# Fitting a minibinder to a basic site with a nonpolar middle

A site that mixes hydrocarbon with positive charge asks a binder to cover nonpolar side chains while leaving nearby lysines and arginines either solvated or paired. The target here, an AbiEii/AbiGii toxin family nucleotidyl transferase from Bradyrhizobium, poses this problem to a 93-residue minibinder. All structures and outcomes are computed, with each edit judged from a predicted interface and nothing measured.

Target sequence: MRFKSEQHFRMADRLSCQSINELNPKKRERLEAMARVFRRLAVNAYMATDADMKRREWSKFNVDTTLIGLIDPPSPWDSLEEWQAYAAELDEMPPSKLVRPLLERAEETIVRKKLGLL

Starting binder: SKDFEVTEKEFQQFIELMKKLIKKFEPEIGEDLGVDDEELKYFVMAAVQALIDENYDLLFKLLRIFFPAKVAKEVKPILIDHFNKVKEEREKQ

Modelled complex:
């Protein structure tokens, strides 16, 4: 399933690149929305093969999660462990329309790092 | 395991189905969407994978890209039924 997850991320990247060059705002929005769908497919494909991701076991080490403060996510070049700690803190919050997109982005970043794509 | 894969013929059947559905519901949408063949190909790739995964919430999200919620609710079961027929045809072979 790692191969399928990588394919879905490559498709999402292609769609994002096309959207940047798209002049029609309605078509641009469709391309961006489809890219988000492929990122979800990529995460789902990876979760089928990785029990820790499936069980939301974001950190296997005792990383202090009190530093997040709900403000900003880690940077793309911050460590896998920092992103896992961020996801763990988000997962402890009540589900909401504000938290869900942040958790989804964290999941996508974690899977990209585990695949060596980021 | 979700190892199921559609053939090229089955993929093209999904393409044609989506073209028919877009045309059918265009008056209710109220505008020409301007969807080209490449866009439609990407859409069907994602839809087929969501169907294989039985991820109907993601399928609905995908449909909402082209269709208002009212239409997406009507289109979703049509796609599910078509996919189930594709699976049934494979089991007969």
């Amino acid at each position: 399933m790692r191969f399928k997850s990588e394919q879905h991320f490559r498709m999402a990247d292609r769609l994002s690149c096309q959207s940047i060059n798209e002049l029609n705002p309605k078509k641009r929005e469709r391309l961006e929305a489809m890219a988000r769908v492929f990122r979800r497919l990529a995460v789902n494909a990876y979760m089928a093969t990785d029990a820790d991701m499936k069980r939301r076991e974001w950190s296997k080490f005792n990383v202090d999660t009190t530093l997040i403060g709900l403000i900003d996510p880690p940077s793309p070049w911050d460590s896998l462990e920092e992103w896992q700690a961020y996801a763990a803190e988000l997962d402890e919050m009540p589900p909401s329309k504000l938290v869900r997109p942040l958790l989804e982005r964290a999941e996508e970043t974690i899977v990209r790092k585990k695949l060596g794509l980021l | 395991s979700k190892d199921f894969e559609v053939t090229e013929k089955e993929f093209q059947q999904f393409i044609e189905l989506m073209k028919k559905l877009i045309k059918k519901f265009e008056p209710e949408i109220g505008e020409d969407l301007g969807v080209d063949d490449e866009e439609l190909k990407y859409f069907v790739m994602a839809a087929v994978q969501a169907l294989i995964d039985e991820n109907y919430d993601l399928l609905f999200k995908l449909l909402r890209i082209f269709f208002p919620a009212k239409v997406a609710k009507e289109v979703k079961p049509i796609l599910i039924d078509h996919f189930n027929k594709v699976k049934e045809e494979r089991e007969k072979q």

Binder helix 2 lays Tyr42, Met45, Ala46 and Gln49 across a surface that includes target Met11, Leu15, Phe38 and Leu41. Helix 3 sets Leu58, Leu62, Ile65 and Phe66 along the target stretch from Arg30 to Leu41. Binder Glu31, Asp36 and Glu39 form salt bridges with target Lys26, Lys27 and Arg30, respectively.

Each variant is built from the best design so far, called the incumbent.

## 1. Gln49 to Leu

The binder with Gln49 to Leu is predicted to outbind the starting design and becomes the incumbent. Leucine keeps this helix 2 position against target His8 and Leu41 but gives up the hydrogen bond to Lys4. Binder Tyr42 also loses its hydrogen bond to target Gln18. A shorter side chain may fit here well enough to offset both losses.

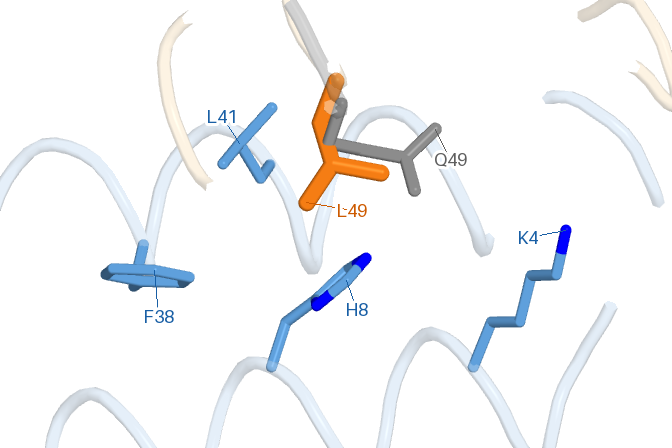
Gln49 to Leu, with the old side chain gray, the new one orange, and target Lys4, His8, Phe38 and Leu41 blue. Here and below, any dashes link polar atoms that lie close in one sampled model; the description keeps to bonds found in a majority of the models.

## 2. Tyr42 to Leu

Relative to the incumbent, Tyr42 to Leu is expected to bind about the same, so tyrosine stays. The smaller side chain on helix 2 still reaches target Met11 but loses Leu15. Binder Leu62 meanwhile meets target Met34, perhaps compensating.

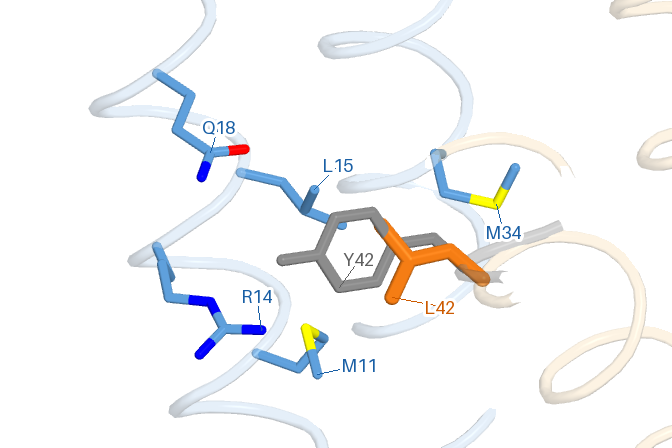
Tyr42 to Leu beside target Met11, Arg14, Leu15, Gln18 and Met34.

## 3. Ile52 to Glu

The Ile52 to Glu variant is a weaker predicted binder than the incumbent and is dropped. Neither side chain makes a lasting target contact from this helix 2 position here, so the contacts leave the decline unexplained.

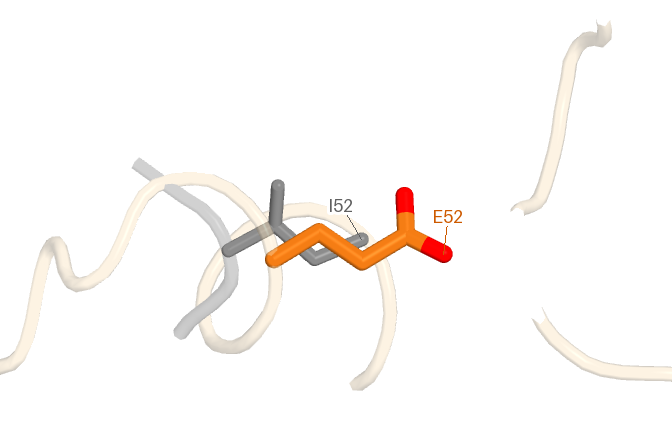
Ile52 to Glu, with no target residue near enough to draw.

## 4. Tyr42 to Phe

The binder with Tyr42 to Phe is predicted to underperform the incumbent. The ring retains target Met11 and Leu15 and adds Arg14, so lost packing is not the explanation. Nor is the missing hydroxyl enough, since leucine lacks it too and is tolerated.

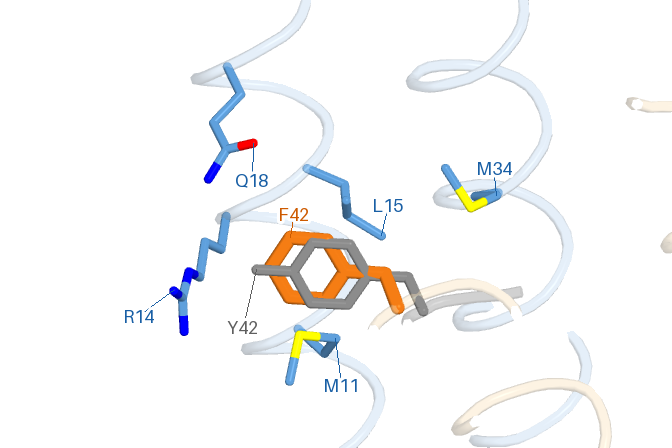
Tyr42 to Phe among target Met11, Arg14, Leu15, Gln18 and Met34.

## 5. Leu58 to Tyr

Relative to the incumbent, Leu58 to Tyr is expected to bind far worse. Leucine on helix 3 nestles against target Val37 and Leu41, whereas tyrosine leaves both to lie against Arg40 and hydrogen-bond with it. Neither this bond nor a new backbone hydrogen bond between binder Lys2 and target Lys4 appears to replace the nonpolar fit.

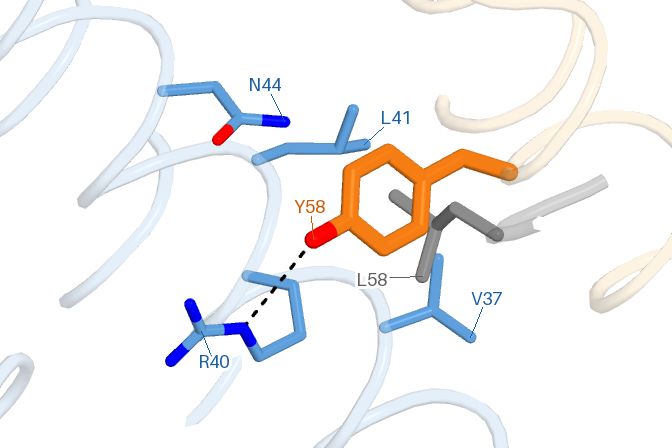
Leu58 to Tyr beside target Val37, Arg40, Leu41 and Asn44.

## 6. Val35 to Glu

The Val35 to Glu variant is modelled as weaker than the incumbent. This loop valine only grazes target Arg30, and glutamate finds no stable partner. Binder Leu33 loses its backbone hydrogen bond to that arginine, suggesting that the edit disturbs the loop.

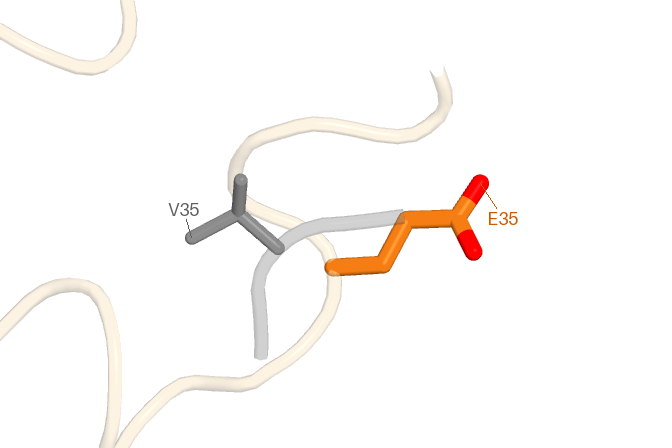
Val35 to Glu, with the old binder overlaid on the new pose and no target residue near enough to draw.

## 7. Asp53 to Thr

The binder with Asp53 to Thr matches the incumbent in predicted binding and is not kept. Aspartate on helix 2 brushes target Leu41 and Asn44, and threonine loses these marginal contacts at little apparent cost. Elsewhere, binder Glu31 settles against target Lys26.

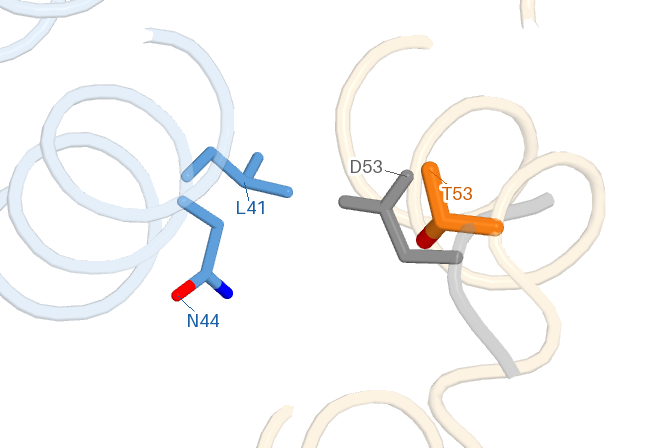
Asp53 to Thr near target Leu41 and Asn44.

## 8. Leu62 to Ile

Relative to the incumbent, Leu62 to Ile is expected to bind worse. Both isomers touch target Val37 from helix 3, but binder Leu58 now loses its own contact with that valine. Branching closer to the backbone may upset the neighbouring fit.

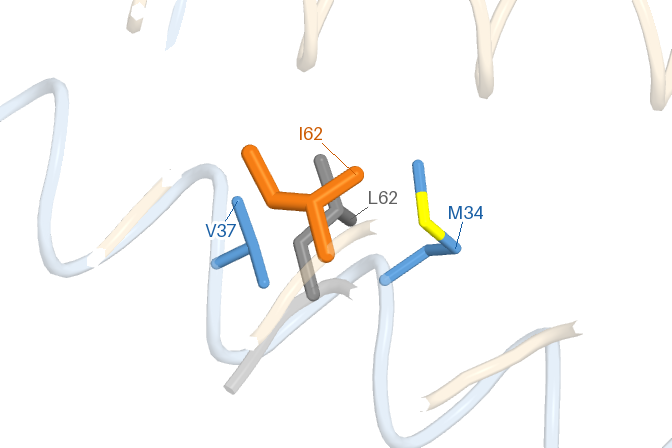
Leu62 to Ile beside target Met34 and Val37.

## 9. Leu58 to Glu

The Leu58 to Glu variant is a far weaker predicted binder than the incumbent. Glutamate abandons target Val37 and Leu41 and rests against Arg40 without forming a salt bridge. Charge seems ill suited to this nonpolar spot, and the restored hydrogen bond from binder Tyr42 to target Gln18 does not rescue it.

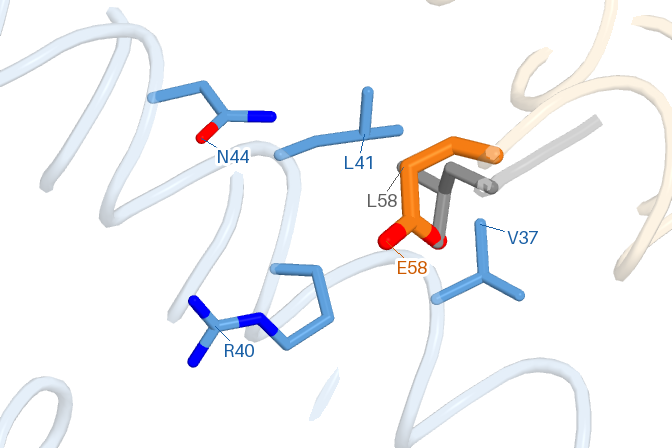
Leu58 to Glu beside target Val37, Arg40, Leu41 and Asn44.

## 10. Ala50 to Thr

The binder with Ala50 to Thr is predicted to outbind the incumbent. Both residues only skim target Leu41 from helix 2, so the contacts do not explain the gain. The new incumbent carries Leu49 and Thr50.

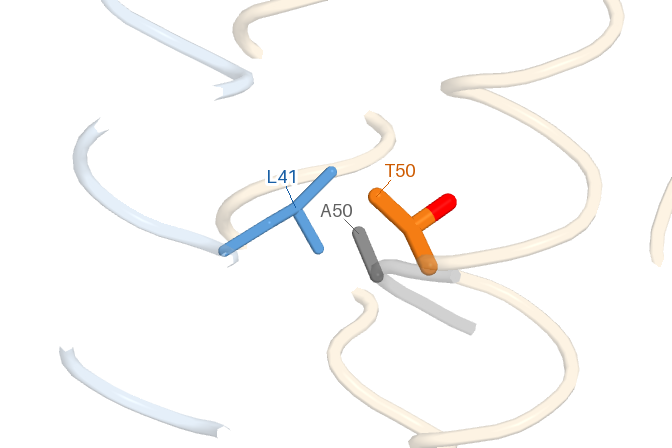
Ala50 to Thr near target Leu41.

## 11. Glu38 to Phe, Phe43 to Ala and Ile65 to Leu

Relative to the incumbent, the variant combining Glu38 to Phe, Phe43 to Ala and Ile65 to Leu is expected to bind about the same and is set aside. On helix 2, the new phenylalanine covers target Leu15, Gln18 and Leu31, where glutamate only grazed Gln18. Ala43, however, nearly loses touch with target Met34. On helix 3, Leu65 preserves the contacts with target Arg30, Ala33 and Met34.

Binder Tyr42 also gains target Phe38, while binder Leu62 loses target Val37. Gains and losses may cancel, but no edit is tested separately.

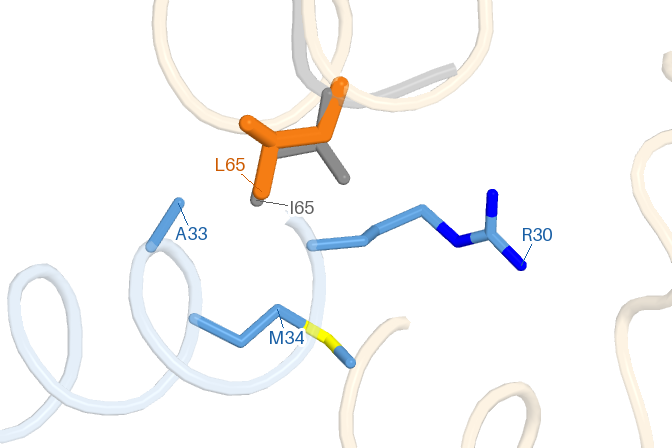
Ile65 to Leu beside target Arg30, Ala33 and Met34.

## 12. Leu58 to Met

The Leu58 to Met variant is modelled as weaker than the incumbent, whose leucine touches target Val37, Arg40 and Leu41. Methionine loses Leu41, although binder Glu38 gains a hydrogen bond to target Gln18. Both side chains are nonpolar, so leucine's branched shape probably matters.

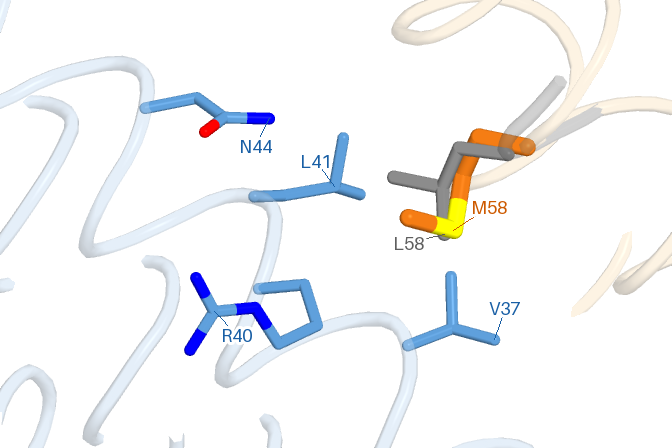
Leu58 to Met beside target Val37, Arg40, Leu41 and Asn44.

## 13. Asp3 to Gly

The binder with Asp3 to Gly is predicted to match the incumbent, which stays. Neither residue holds a target contact from this loop position, consistent with the neutral result.

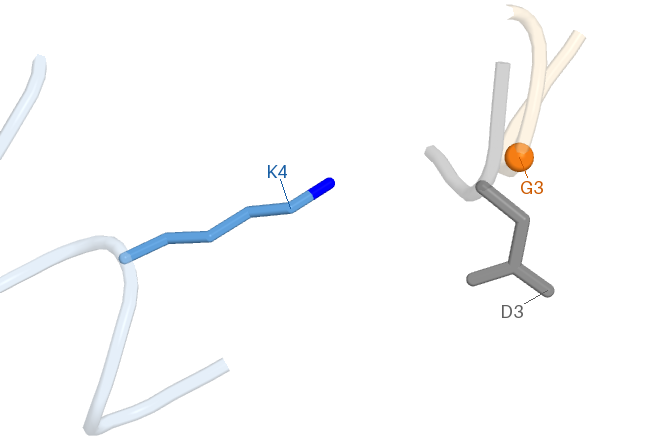
Asp3 to Gly near target Lys4.

## 14. Glu39 to Gln, Leu49 to Thr and Leu58 to Phe

Relative to the incumbent, the variant with Glu39 to Gln, Leu49 to Thr and Leu58 to Phe is expected to bind far worse. On helix 2, neutral Gln39 gives up the salt bridge to target Arg30 and contacts with Lys27 and Met34, touching Leu31 instead. Thr49 keeps target Leu41 but loses His8, while Phe58 retains leucine's partners.

Binder Asp36 also loses its salt bridge to target Lys27, and binder Phe43 leaves target Met34. Broken charge pairing is a plausible cause, but no single edit can be blamed.

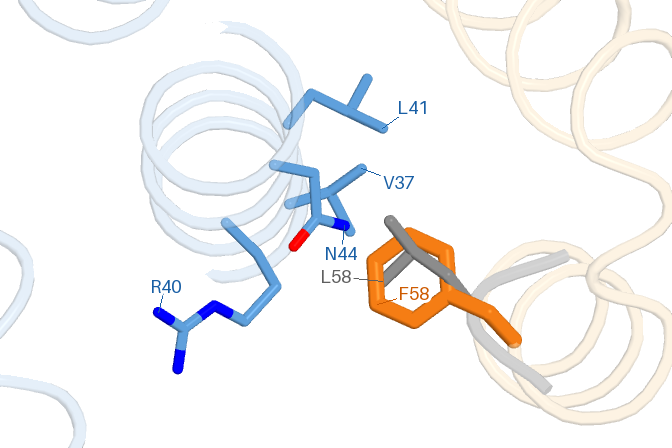
Leu58 to Phe beside target Val37, Arg40, Leu41 and Asn44.

## 15. Lys23 to Glu, Asp53 to Thr and Glu54 to Gly

The variant with Lys23 to Glu, Asp53 to Thr and Glu54 to Gly is a weaker predicted binder than the incumbent. Positions 23, in helix 1, and 54, in a loop, have no lasting target contact before or after. Thr53 loses a faint touch on target Leu41, and binder Leu49 gains target Phe3. These contacts hardly explain the decline. Since Thr53 alone is neutral in variant 7, the other edits or the combination may affect the binder's own fold.

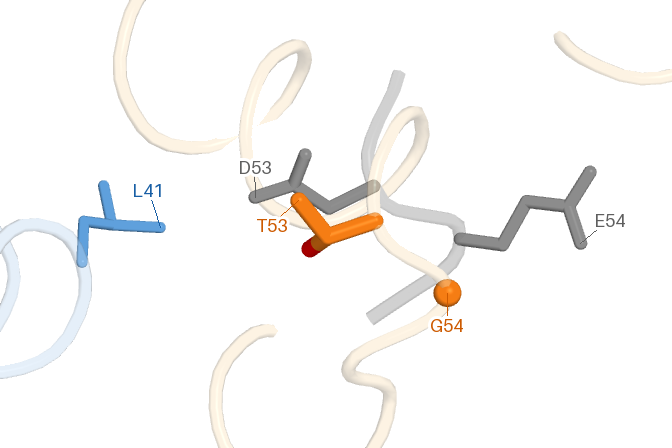
Asp53 to Thr and Glu54 to Gly near target Leu41.

## 16. Asp3 to Asn

The binder with Asp3 to Asn matches the incumbent in predicted binding and is not kept. The loop residue again has no regular target partner, and its charge seems dispensable.

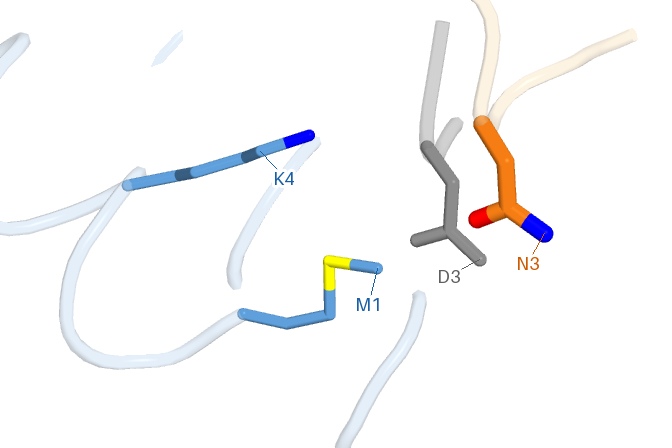
Asp3 to Asn near target Met1 and Lys4.

## 17. Leu58 to Asn

Relative to the incumbent, Leu58 to Asn is expected to bind far worse. Contacts with target Val37, Arg40 and Leu41 disappear, and binder Phe43 loses target Met34. Asparagine branches like leucine but is polar, suggesting that shape alone is insufficient here.

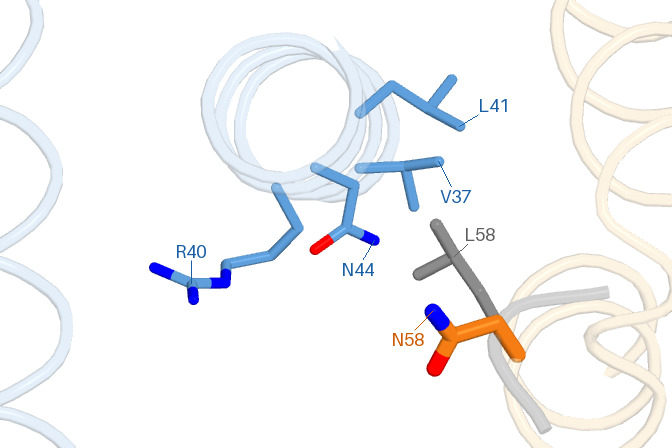
Leu58 to Asn near target Val37, Arg40, Leu41 and Asn44.

## 18. Leu49 to Asn, Ile52 to Glu and Lys61 to Glu

The variant with Leu49 to Asn, Ile52 to Glu and Lys61 to Glu is a stronger predicted binder than the incumbent, and all three edits are kept. Asn49 preserves the contacts with target His8 and Leu41. Glu52 forms a salt bridge with target Lys4, where isoleucine had no partner. On helix 3, Lys61 sat near the like charge of target Arg100, whereas Glu61 pairs with both Arg100 and Arg36. Binder Tyr42 also gains contact with target Gln18 and Met34.

Turning repulsion into attraction plausibly helps, but the credit belongs to the set. Glu52 alone forms no bridge and lowers predicted binding in variant 3, so its role appears to depend on context.

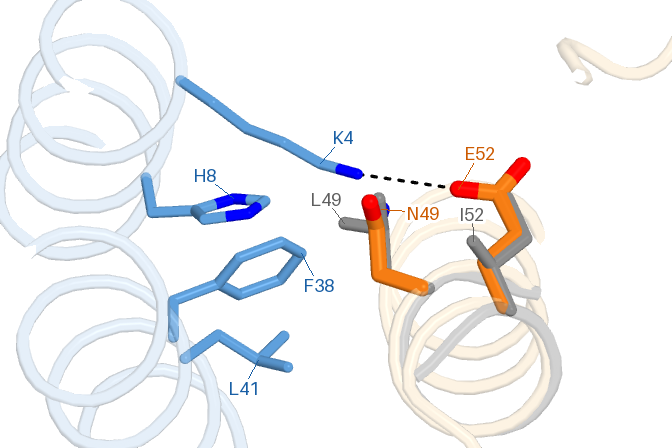
Leu49 to Asn and Ile52 to Glu beside target Lys4, His8, Phe38 and Leu41.

## What this target wants from a binder

The best design is variant 18, predicted to bind far better than the start, with a confidently modelled interface. It carries Gln49 to Asn, Ala50 to Thr, Ile52 to Glu and Lys61 to Glu.

Final binder: SKDFEVTEKEFQQFIELMKKLIKKFEPEIGEDLGVDDEELKYFVMAAVNTLEDENYDLLFELLRIFFPAKVAKEVKPILIDHFNKVKEEREKQ

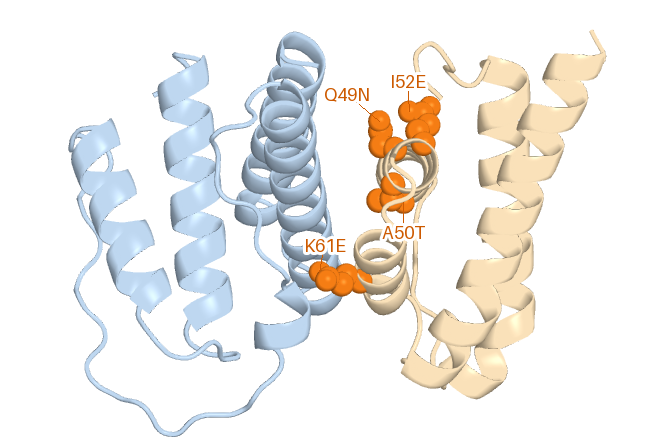
The final complex, with the target pale blue, the binder pale orange and side chains that differ from the start as orange spheres.

The predictions favor a closely fitted nonpolar middle. Binder position 58 prefers leucine against target Val37, Arg40 and Leu41, supported by leucine at 62. Binder Phe43, Met45, Ala46 and Ile65 cover the surface around target Met11, Met34 and Phe38. Position 42 accepts tyrosine or leucine, and 49 accepts leucine or, in the final combination, asparagine. Threonine is favored at 50 for reasons that remain unclear.

Around that middle, the predictions favor acids that reach a basic partner: binder Glu31, Asp36 and Glu39 facing target Lys26, Lys27 and Arg30 and, as part of the final set, Glu52 facing target Lys4 and Glu61 facing target Arg36 and Arg100. They disfavor replacing binder Leu58, placing isoleucine at 62 or phenylalanine at 42, and adding acids that stay unpaired.